Client: The target is a type III secretion system chaperone from Hydrogenophaga, with this sequence: MDRFELGGWLQSLHDDAALAGAGVLAADSAAHLILVDDLWVLVSLDEEDQRLRIDVVLADPPESLTDATLHRELLRWHFERPYDLQHLQFALAADGTVVCHSDWPLEPDTPLDTLTEQLHDLVDAVQDAWCQVCAQGLLALAARPARSGSASIANNELS

The starting minibinder is: SPEYVFKTIDPKNAQDPNLSEEEKDKIIDERLEEASKEYEKLTEENGGKLSVPTRAIQTALKVKN

Backbone model:
Amino acid sequence: MDRFELGGWLQSLHDDAALAGAGVLAADSAAHLILVDDLWVLVSLDEEDQRLRIDVVLADPPESLTDATLHRELLRWHFERPYDLQHLQFALAADGTVVCHSDWPLEPDTPLDTLTEQLHDLVDAVQDAWCQVCAQGLLALAARPARSGSASIANNELS
Amino acid sequence: SPEYVFKTIDPKNAQDPNLSEEEKDKIIDERLEEASKEYEKLTEENGGKLSVPTRAIQTALKVKN
């Protein structure tokens, strides 16, 4: 796959044409920001390695869920990750936004319809994992005695 | 590619079936401490400015309000 094929494929999939050009990382069309099943998805092509790098941008967590609890549950999820989801990795952007990262090696001659199905399956799996993390965080928060230990990564709990 | 803090648990620890919940919490505490140092470094290197990937994500969030 090259950058032209990437752009053509993703242009056929975008749900909001006004934002298709908002791929601000894609001045040379190597990266695109698209909407898939109500989640923003950043798709980047590494042409040399023939890999797609996919970052699903998660919605804000429930307001009652503290960063400290959320980040602990994000890490705990990686221990209990189903085998078929071992390619998913939660991460934080520099501003504290939660993303889910996936790295896809591209097989030669993979049909674009196959990639489209895989992308929707990925977003569905990420939404399910995010809902589980948030639900576990709310349960942990409700059950909480004060835990001796680490603060959240960002430590921005002042309002 | 976007620059991110905190992606995963060390694979050798993630694959140990004998870890207690208390041992998992200790590994999580250690990883959170490492990630906090990485986050400070990432924030300092950007000089308080958001990276291009982060700005793209924030722009997307504003439009879907």
């Amino acid at each position: 796959m090259d950058r032209f094929e990437l752009g053509g494929w993703l242009q056929s999939l975008h749900d909001d044409a006004a934002l298709a050009g908002a791929g601000v990382l894609a001045a040379d069309s190597a990266a695109h920001l698209i909407l898939v099943d109500d989640l923003w998805v950043l798709v980047s092509l590494d042409e040399e390695d023939q890999r797609l790098r996919i970052d699903v941008v998660l919605a804000d967590p429930p307001e009652s869920l503290t960063d400290a609890t959320l980040h602990r549950e994000l890490l705990r999820w990686h221990f209990e990750r189903p085998y078929d989801l071992q390619h998913l990795q939660f991460a934080l952007a520099a501003d504290g936004t939660v993303v889910c990262h996936s790295d896809w090696p591209l097989e030669p001659d993979t049909p674009l319809d196959t990639l489209t199905e895989q992308l929707h399956d990925l977003v569905d799996a990420v939404q399910d994992a995010w809902c589980q993390v948030c639900a576990q965080g709310l349960l942990a928060l409700a059950a909480r005695p004060a835990r001796s230990g680490s603060a959240s990564i960002a430590n921005n709990e002042l309002s | 590619s976007p620059e991110y803090v905190f992606k995963t648990i060390d694979p050798k620890n993630a694959q140990d079936p004998n870890l207690s919940e208390e041992e998992k919490d200790k590994i999580i505490d250690e990883r959170l401490e490492e990630a906090s140092k990485e986050y400070e470094k990432l924030t300092e290197e950007n000089g308080g400015k958001l990276s291009v990937p982060t700005r793209a994500i924030q722009t997307a969030l504003k439009v879907k309000n």

Consultant: Every structure and binding outcome we discuss comes from a computational prediction, not from measurement.

Client: What does I9S do to the starting binder?

Consultant: It is predicted to impair binding. The binder's Ile9 sits in a loop and rests against Leu75, His78 and Phe79 on a target helix. Serine is probably too small and polar to cover that greasy patch, though this design cannot be placed reliably enough to show its contacts.

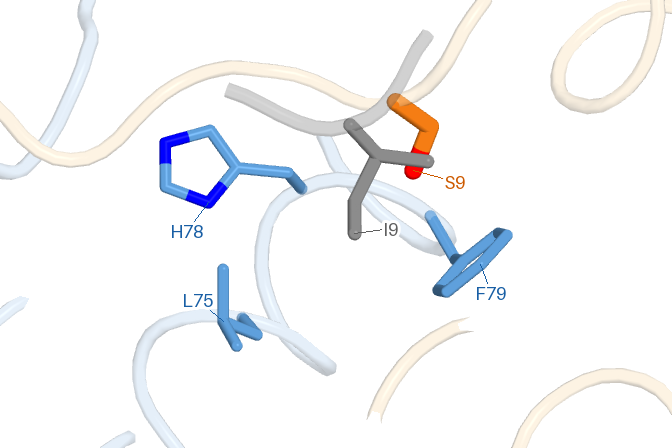
I9S overlaid on the starting pose near target Leu75, His78 and Phe79, with the old side chain gray, the new one orange and target residues blue. Here and below, any dashes link polar atoms that lie close in one sampled model; the text counts only contacts that most of the models share.

Client: And Y4L/I9R/R31F, also on the starting binder?

Consultant: That is a large predicted loss. The binder's loop residue Tyr4 hydrogen-bonds to target Asp55 and lies across Ala91, Leu92, Ala93 and Val99 on the strands, while Ile9 and Arg31 both contact target Leu75. Leucine cannot make that hydrogen bond, and arginine brings charge to a nonpolar patch. Either could matter, but the mutations come together and the new pose is uncertain.

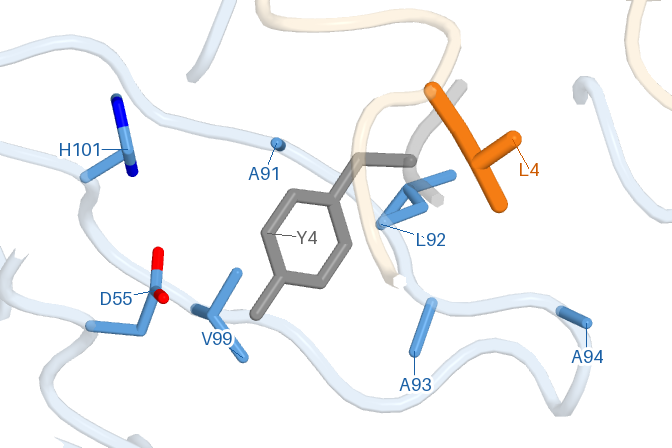
Y4L superimposed on the starting pose, by target Asp55, Ala91, Leu92 and Val99.

Client: What about K7L alone?

Consultant: It is predicted to improve binding greatly, and becomes the current lead. The binder's Lys7 offers only a backbone hydrogen bond to target His78. Leu7 nestles among target His71, Leu74, Leu75 and Leu92, and its backbone pairs with that of Phe90. The likely reason is that a hydrophobic side chain fills a pocket between helix and strand that lysine leaves unused. Elsewhere, the binder's Ser51 gains hydrogen bonds to target Asp95.

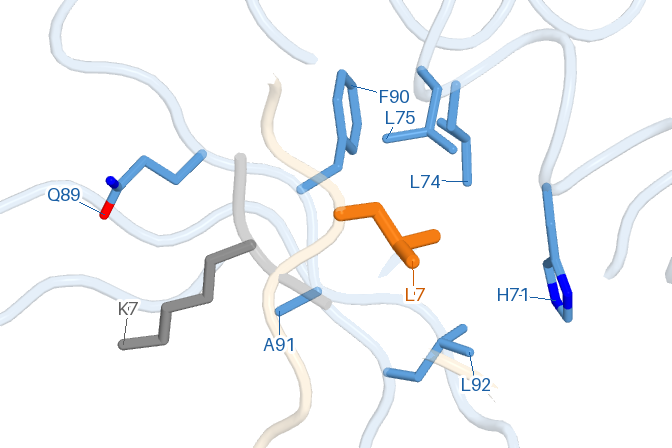
K7L among target His71, Leu74, Leu75, Phe90 and Leu92.

Client: With Leu7 carried forward, how does T8I/L32D/K64V fare?

Consultant: It is predicted to be neutral. In the binder's loop, Ile8 meets target His78 and Gln89 just as threonine does. On the second helix, Asp32 keeps target Leu75 but gives up leucine's contacts with His71 and Arg72, so those seem dispensable here. Binder position 64 has little contact either way.

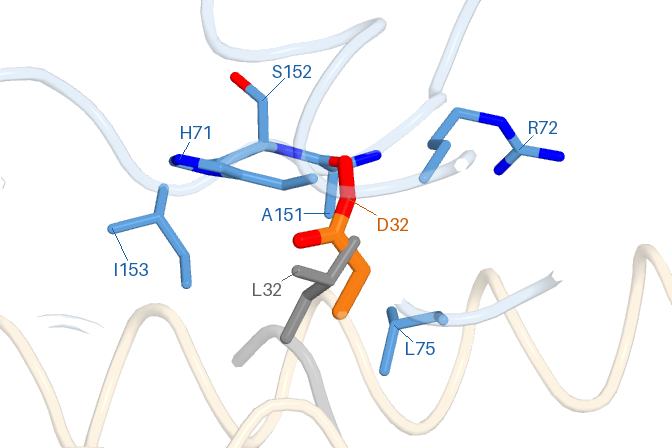
L32D beside target His71, Arg72 and Leu75.

Client: What happens with N13S/P53R/I57F?

Consultant: The prediction is essentially unchanged. On the binder's third helix, Arg53 trades proline's contact with target Leu42 for a salt bridge to Asp60. Phe57 only grazes target Leu33 and Trp40, where isoleucine sits against both and Val57. The binder's Thr54 also loses its hydrogen bonds, while position 13 stays marginal. Gains and losses may cancel.

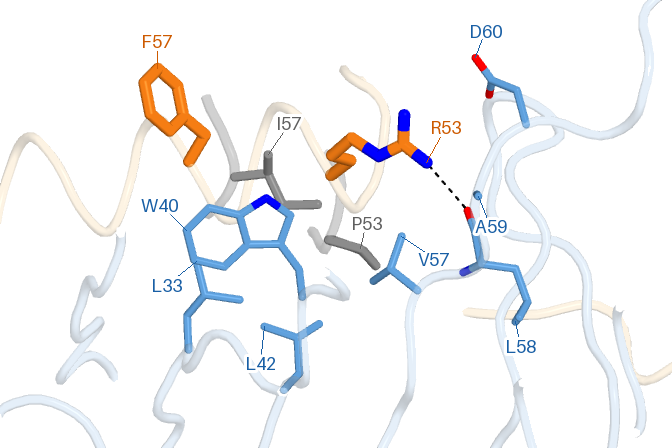
P53R and I57F with target Leu33, Trp40, Leu42, Val57 and Asp60.

Client: How does L7Q/I9M/A14N compare with the current lead?

Consultant: It comes out far behind in the prediction. The binder shifts: Gln7 leaves the pocket and pairs its backbone with target Leu92, while Met9 moves in against His71, Leu74 and Leu75. Met9 no longer covers target Phe79, which Asn14 now contacts, and the binder's Tyr4 loses much of its packing. A polar residue at 7 plausibly lets the loop slip out of register, although no mutation is isolated.

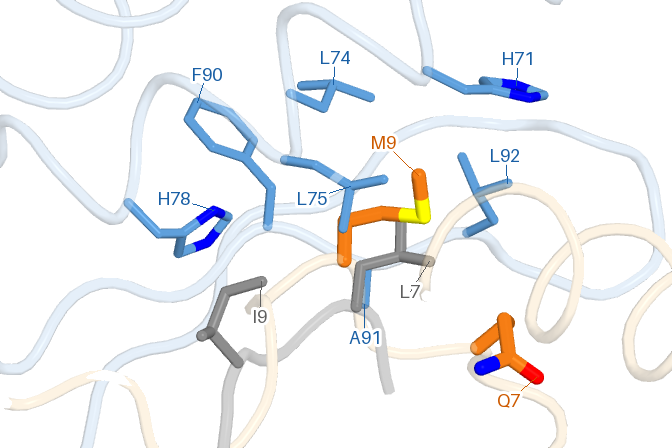
L7Q and I9M near target His71, Leu74, Leu75 and Leu92, with the old binder laid onto the new pose.

Client: What about F6R/E21P/L50Q?

Consultant: No real change is predicted. The binder's Phe6 lies over target Gln89, Ala91 and His101, whereas Arg6 hydrogen-bonds to Gln89. Pro21 drops glutamate's salt bridge to target Arg76, which suggests that this pairing is not essential. Binder position 50 only skims target Asp95 in both designs.

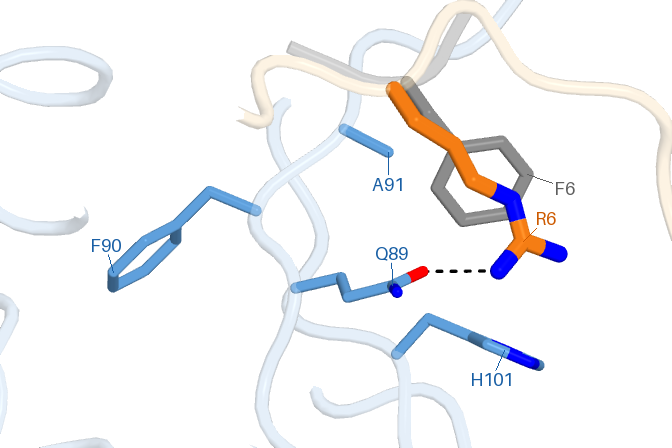
F6R next to target Gln89, Ala91 and His101.

Client: And F6Y by itself?

Consultant: That is predicted to be neutral too. The binder's Tyr6 keeps the ring against target Ala91 and His101 but loses Gln89. Since arginine is also accommodated, this loop position appears undemanding.

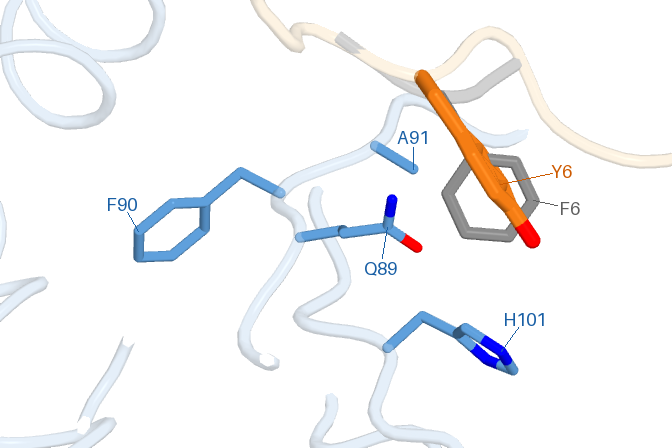
F6Y alongside target Gln89, Ala91 and His101.

Client: What does L7V do?

Consultant: It comes out level in the prediction. The binder's Val7 no longer reaches target His71, but contacts Leu74, Leu75, Phe90, Ala91 and Leu92. It keeps the backbone pairing with Phe90 and adds a backbone hydrogen bond to His78. A smaller hydrophobic side chain apparently suffices to hold the loop.

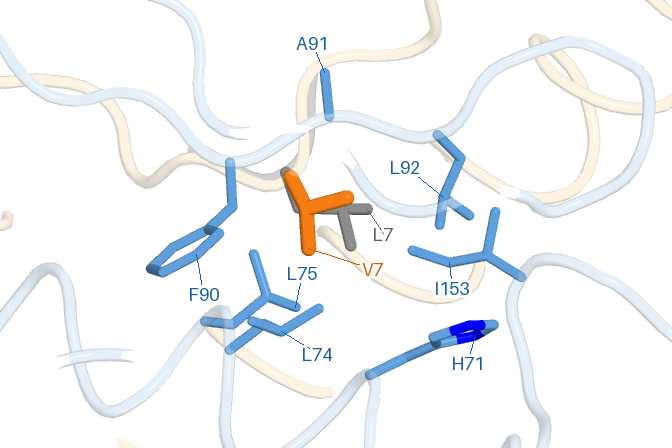
L7V with target His71, Leu74, Leu75, Phe90 and Leu92.

Client: How about E3D/I28S/L61Q?

Consultant: The combination is predicted to be neutral. On the binder's second helix, Ile28 spans target Arg72, Leu75, Arg76 and Phe79, while Ser28 retains only Arg76. New contacts from the binder's Glu21 and Lys24 to Arg76 may compensate, as may Asp3 avoiding glutamate's close approach to the like-charged target Asp55. Gln61 loses only a faint contact with target Trp40.

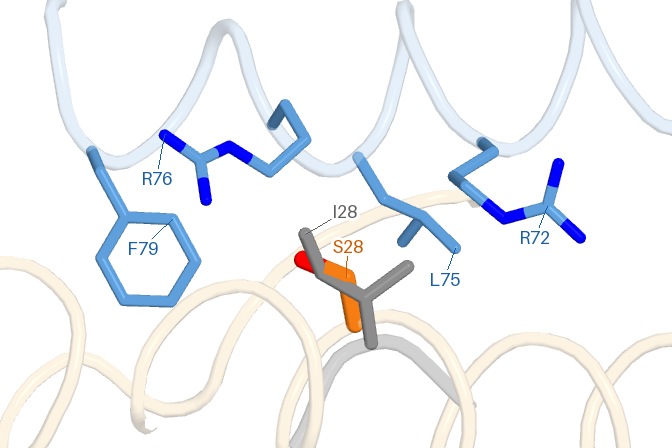
I28S facing target Arg72, Leu75, Arg76 and Phe79.

Client: And S51G?

Consultant: Predicted binding stays about where it is. Glycine removes the binder's side-chain hydrogen bond to Asp95, in a target loop, but preserves the backbone one. The binder's Pro53 also gains contact with target Val57 and Ala93. The serine hydroxyl therefore looks optional.

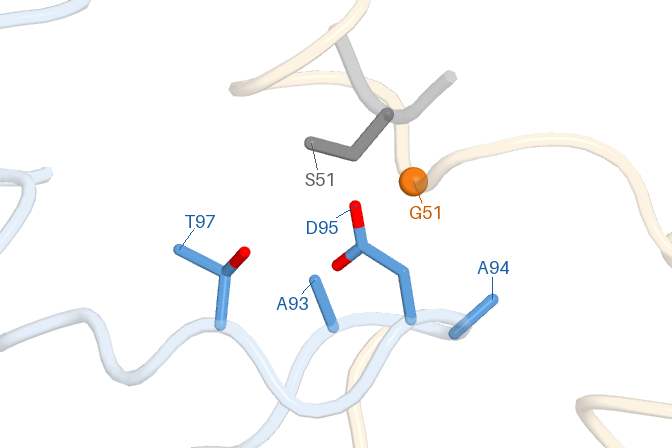
S51G by target Ala93, Ala94, Asp95 and Thr97.

Client: What about L7Y?

Consultant: There is neither a predicted gain nor a loss. The binder's Tyr7 contacts target His71, Leu75 and Leu92, losing Leu74, and its backbone bonds to both Phe90 and His78. With leucine, valine and tyrosine all comparable, nonpolar surface seems to count for more than exact shape.

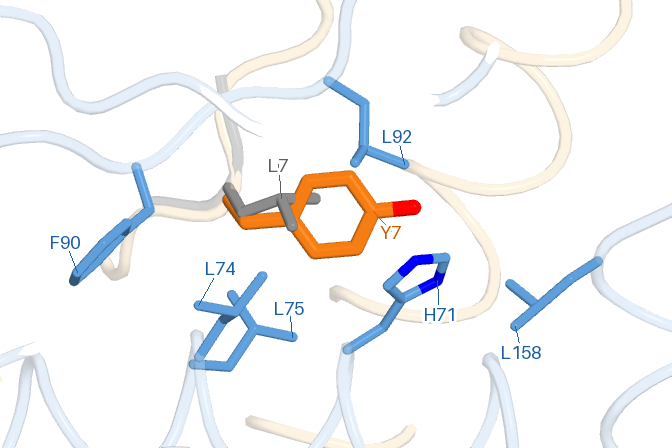
L7Y amid target His71, Leu74, Leu75, Phe90 and Leu92.

Client: What does L50K do?

Consultant: It is predicted to be neutral. Lysine could in principle pair with target Asp95, but like leucine it only brushes that residue from the binder's loop, and no salt bridge appears. The current lead still carries K7L alone.

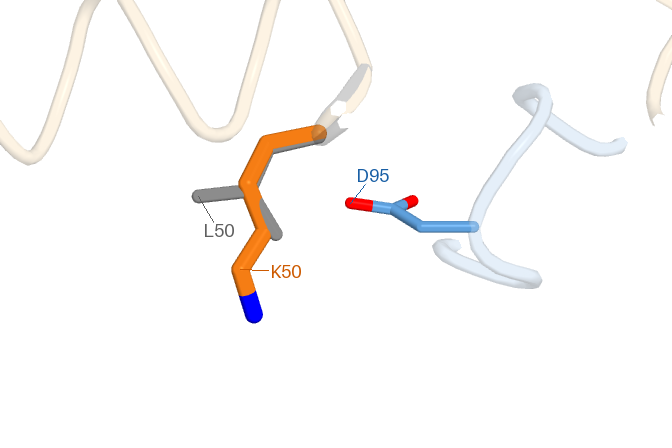
L50K near target Asp95.

Client: How does L32Y/T43S/K49G fare?

Consultant: It is a clear predicted gain, and all three mutations join the current lead. The binder's Leu32 contacts target His71, Arg72 and Leu75, while Tyr32 lies along Ala68, His71 and Arg72, where a flat ring may suit the histidine and arginine. Ser43 stays marginal at target Ala94, and Gly49 just reaches Asp95. Glycine may let its loop settle, since the binder's Ser51 and Pro53 both gain contact with target Ala93. The credit cannot be assigned to one mutation.

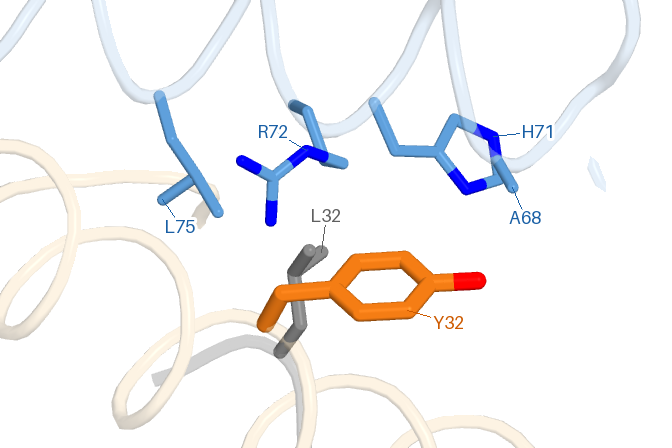
L32Y along target Ala68, His71, Arg72 and Leu75.

Client: On that background, what about I9E/R31Q/P53L?

Consultant: It is predicted to be deleterious. The binder's Glu9 keeps target His78 and Phe79 but loses Leu75, which Gln31 still contacts as arginine does. Leu53 moves from target Leu42 and Ala93 to Val57, and the binder's Ser51 loses Ala93. Charge on the nonpolar patch is a plausible cause, consistent with I9S, but the rearranged third helix may contribute.

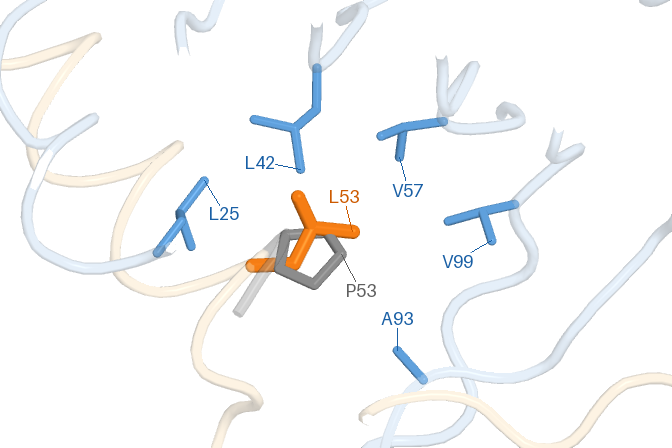
P53L with target Leu25, Leu42, Val57 and Ala93.

Client: And K24I?

Consultant: It ties with the current lead in the prediction. Both side chains lean on target Phe79 from the binder's second helix. Lysine's hydrocarbon stem presumably already supplies what isoleucine offers.

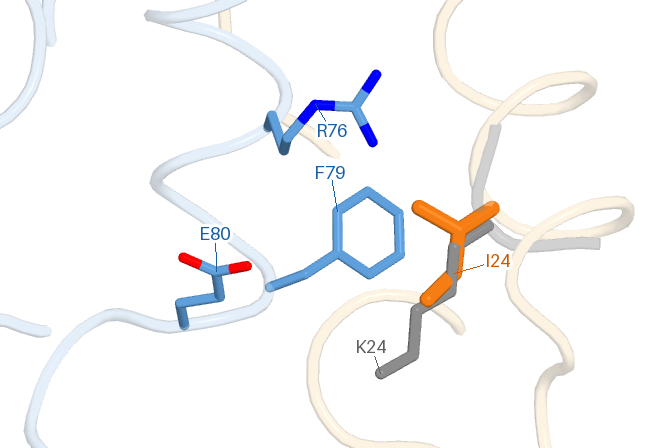
K24I beside target Arg76, Phe79 and Glu80.

Client: What happens with A14L/Q15V/I57E?

Consultant: That design comes out behind in the prediction. On the binder's first helix, Leu14 makes fuller contact than alanine with target His78 and Phe79, and Val15 loses a slight touch on Gln86. Glu57 abandons isoleucine's patch of target Leu33, Trp40 and Val57. The pose shifts, and the binder's Ser51 loses its backbone bond to target Asp95. Since the Phe57 design tolerates weaker packing, charge may be the trouble, but that is not isolated.

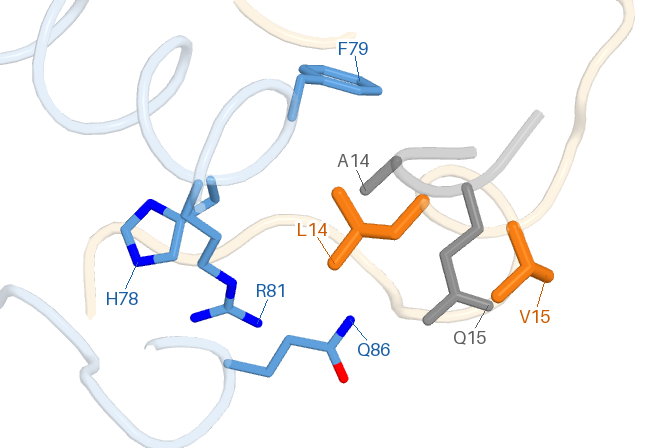
A14L and Q15V near target His78, Phe79 and Gln86.

Client: Which design is best overall?

Consultant: The one carrying K7L/L32Y/T43S/K49G, which comes out far ahead of the start in the prediction, with a confidently modelled interface. Its sequence is: SPEYVFLTIDPKNAQDPNLSEEEKDKIIDERYEEASKEYEKLSEENGGGLSVPTRAIQTALKVKN

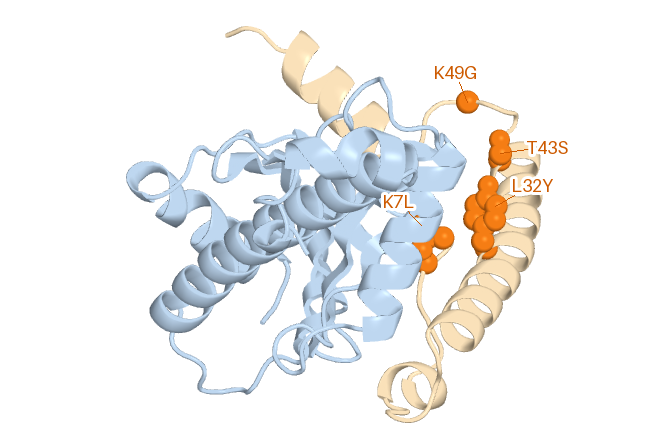
The final complex, with the target pale blue, the binder pale orange and side chains that differ from the start as orange spheres.

Client: So what does this target want from a binder?

Consultant: The predictions favor a loop that pairs its backbone with target Phe90 and Leu92 and puts a hydrophobic side chain into the pocket around Leu74, Leu75 and Leu92. Leucine, valine or tyrosine serves at binder position 7. They also favor isoleucine at 9, covering target Leu75, His78 and Phe79. Tyr4, bonded to target Asp55, is worth keeping, though it is never changed alone.

Further along the binder, they favor Tyr32 together with Ser43 and Gly49, and a nonpolar residue at 57 facing target Leu33 and Trp40. Binder Asp25 and Asp29 pair with target Arg76 and Arg72, but their importance is untested. Positions 6, 24, 50 and 51 tolerate the substitutions tried. The things to avoid are lysine at 7, serine at 9 and, on the weaker evidence of combined mutations, glutamine at 7 or charge at 9 and 57.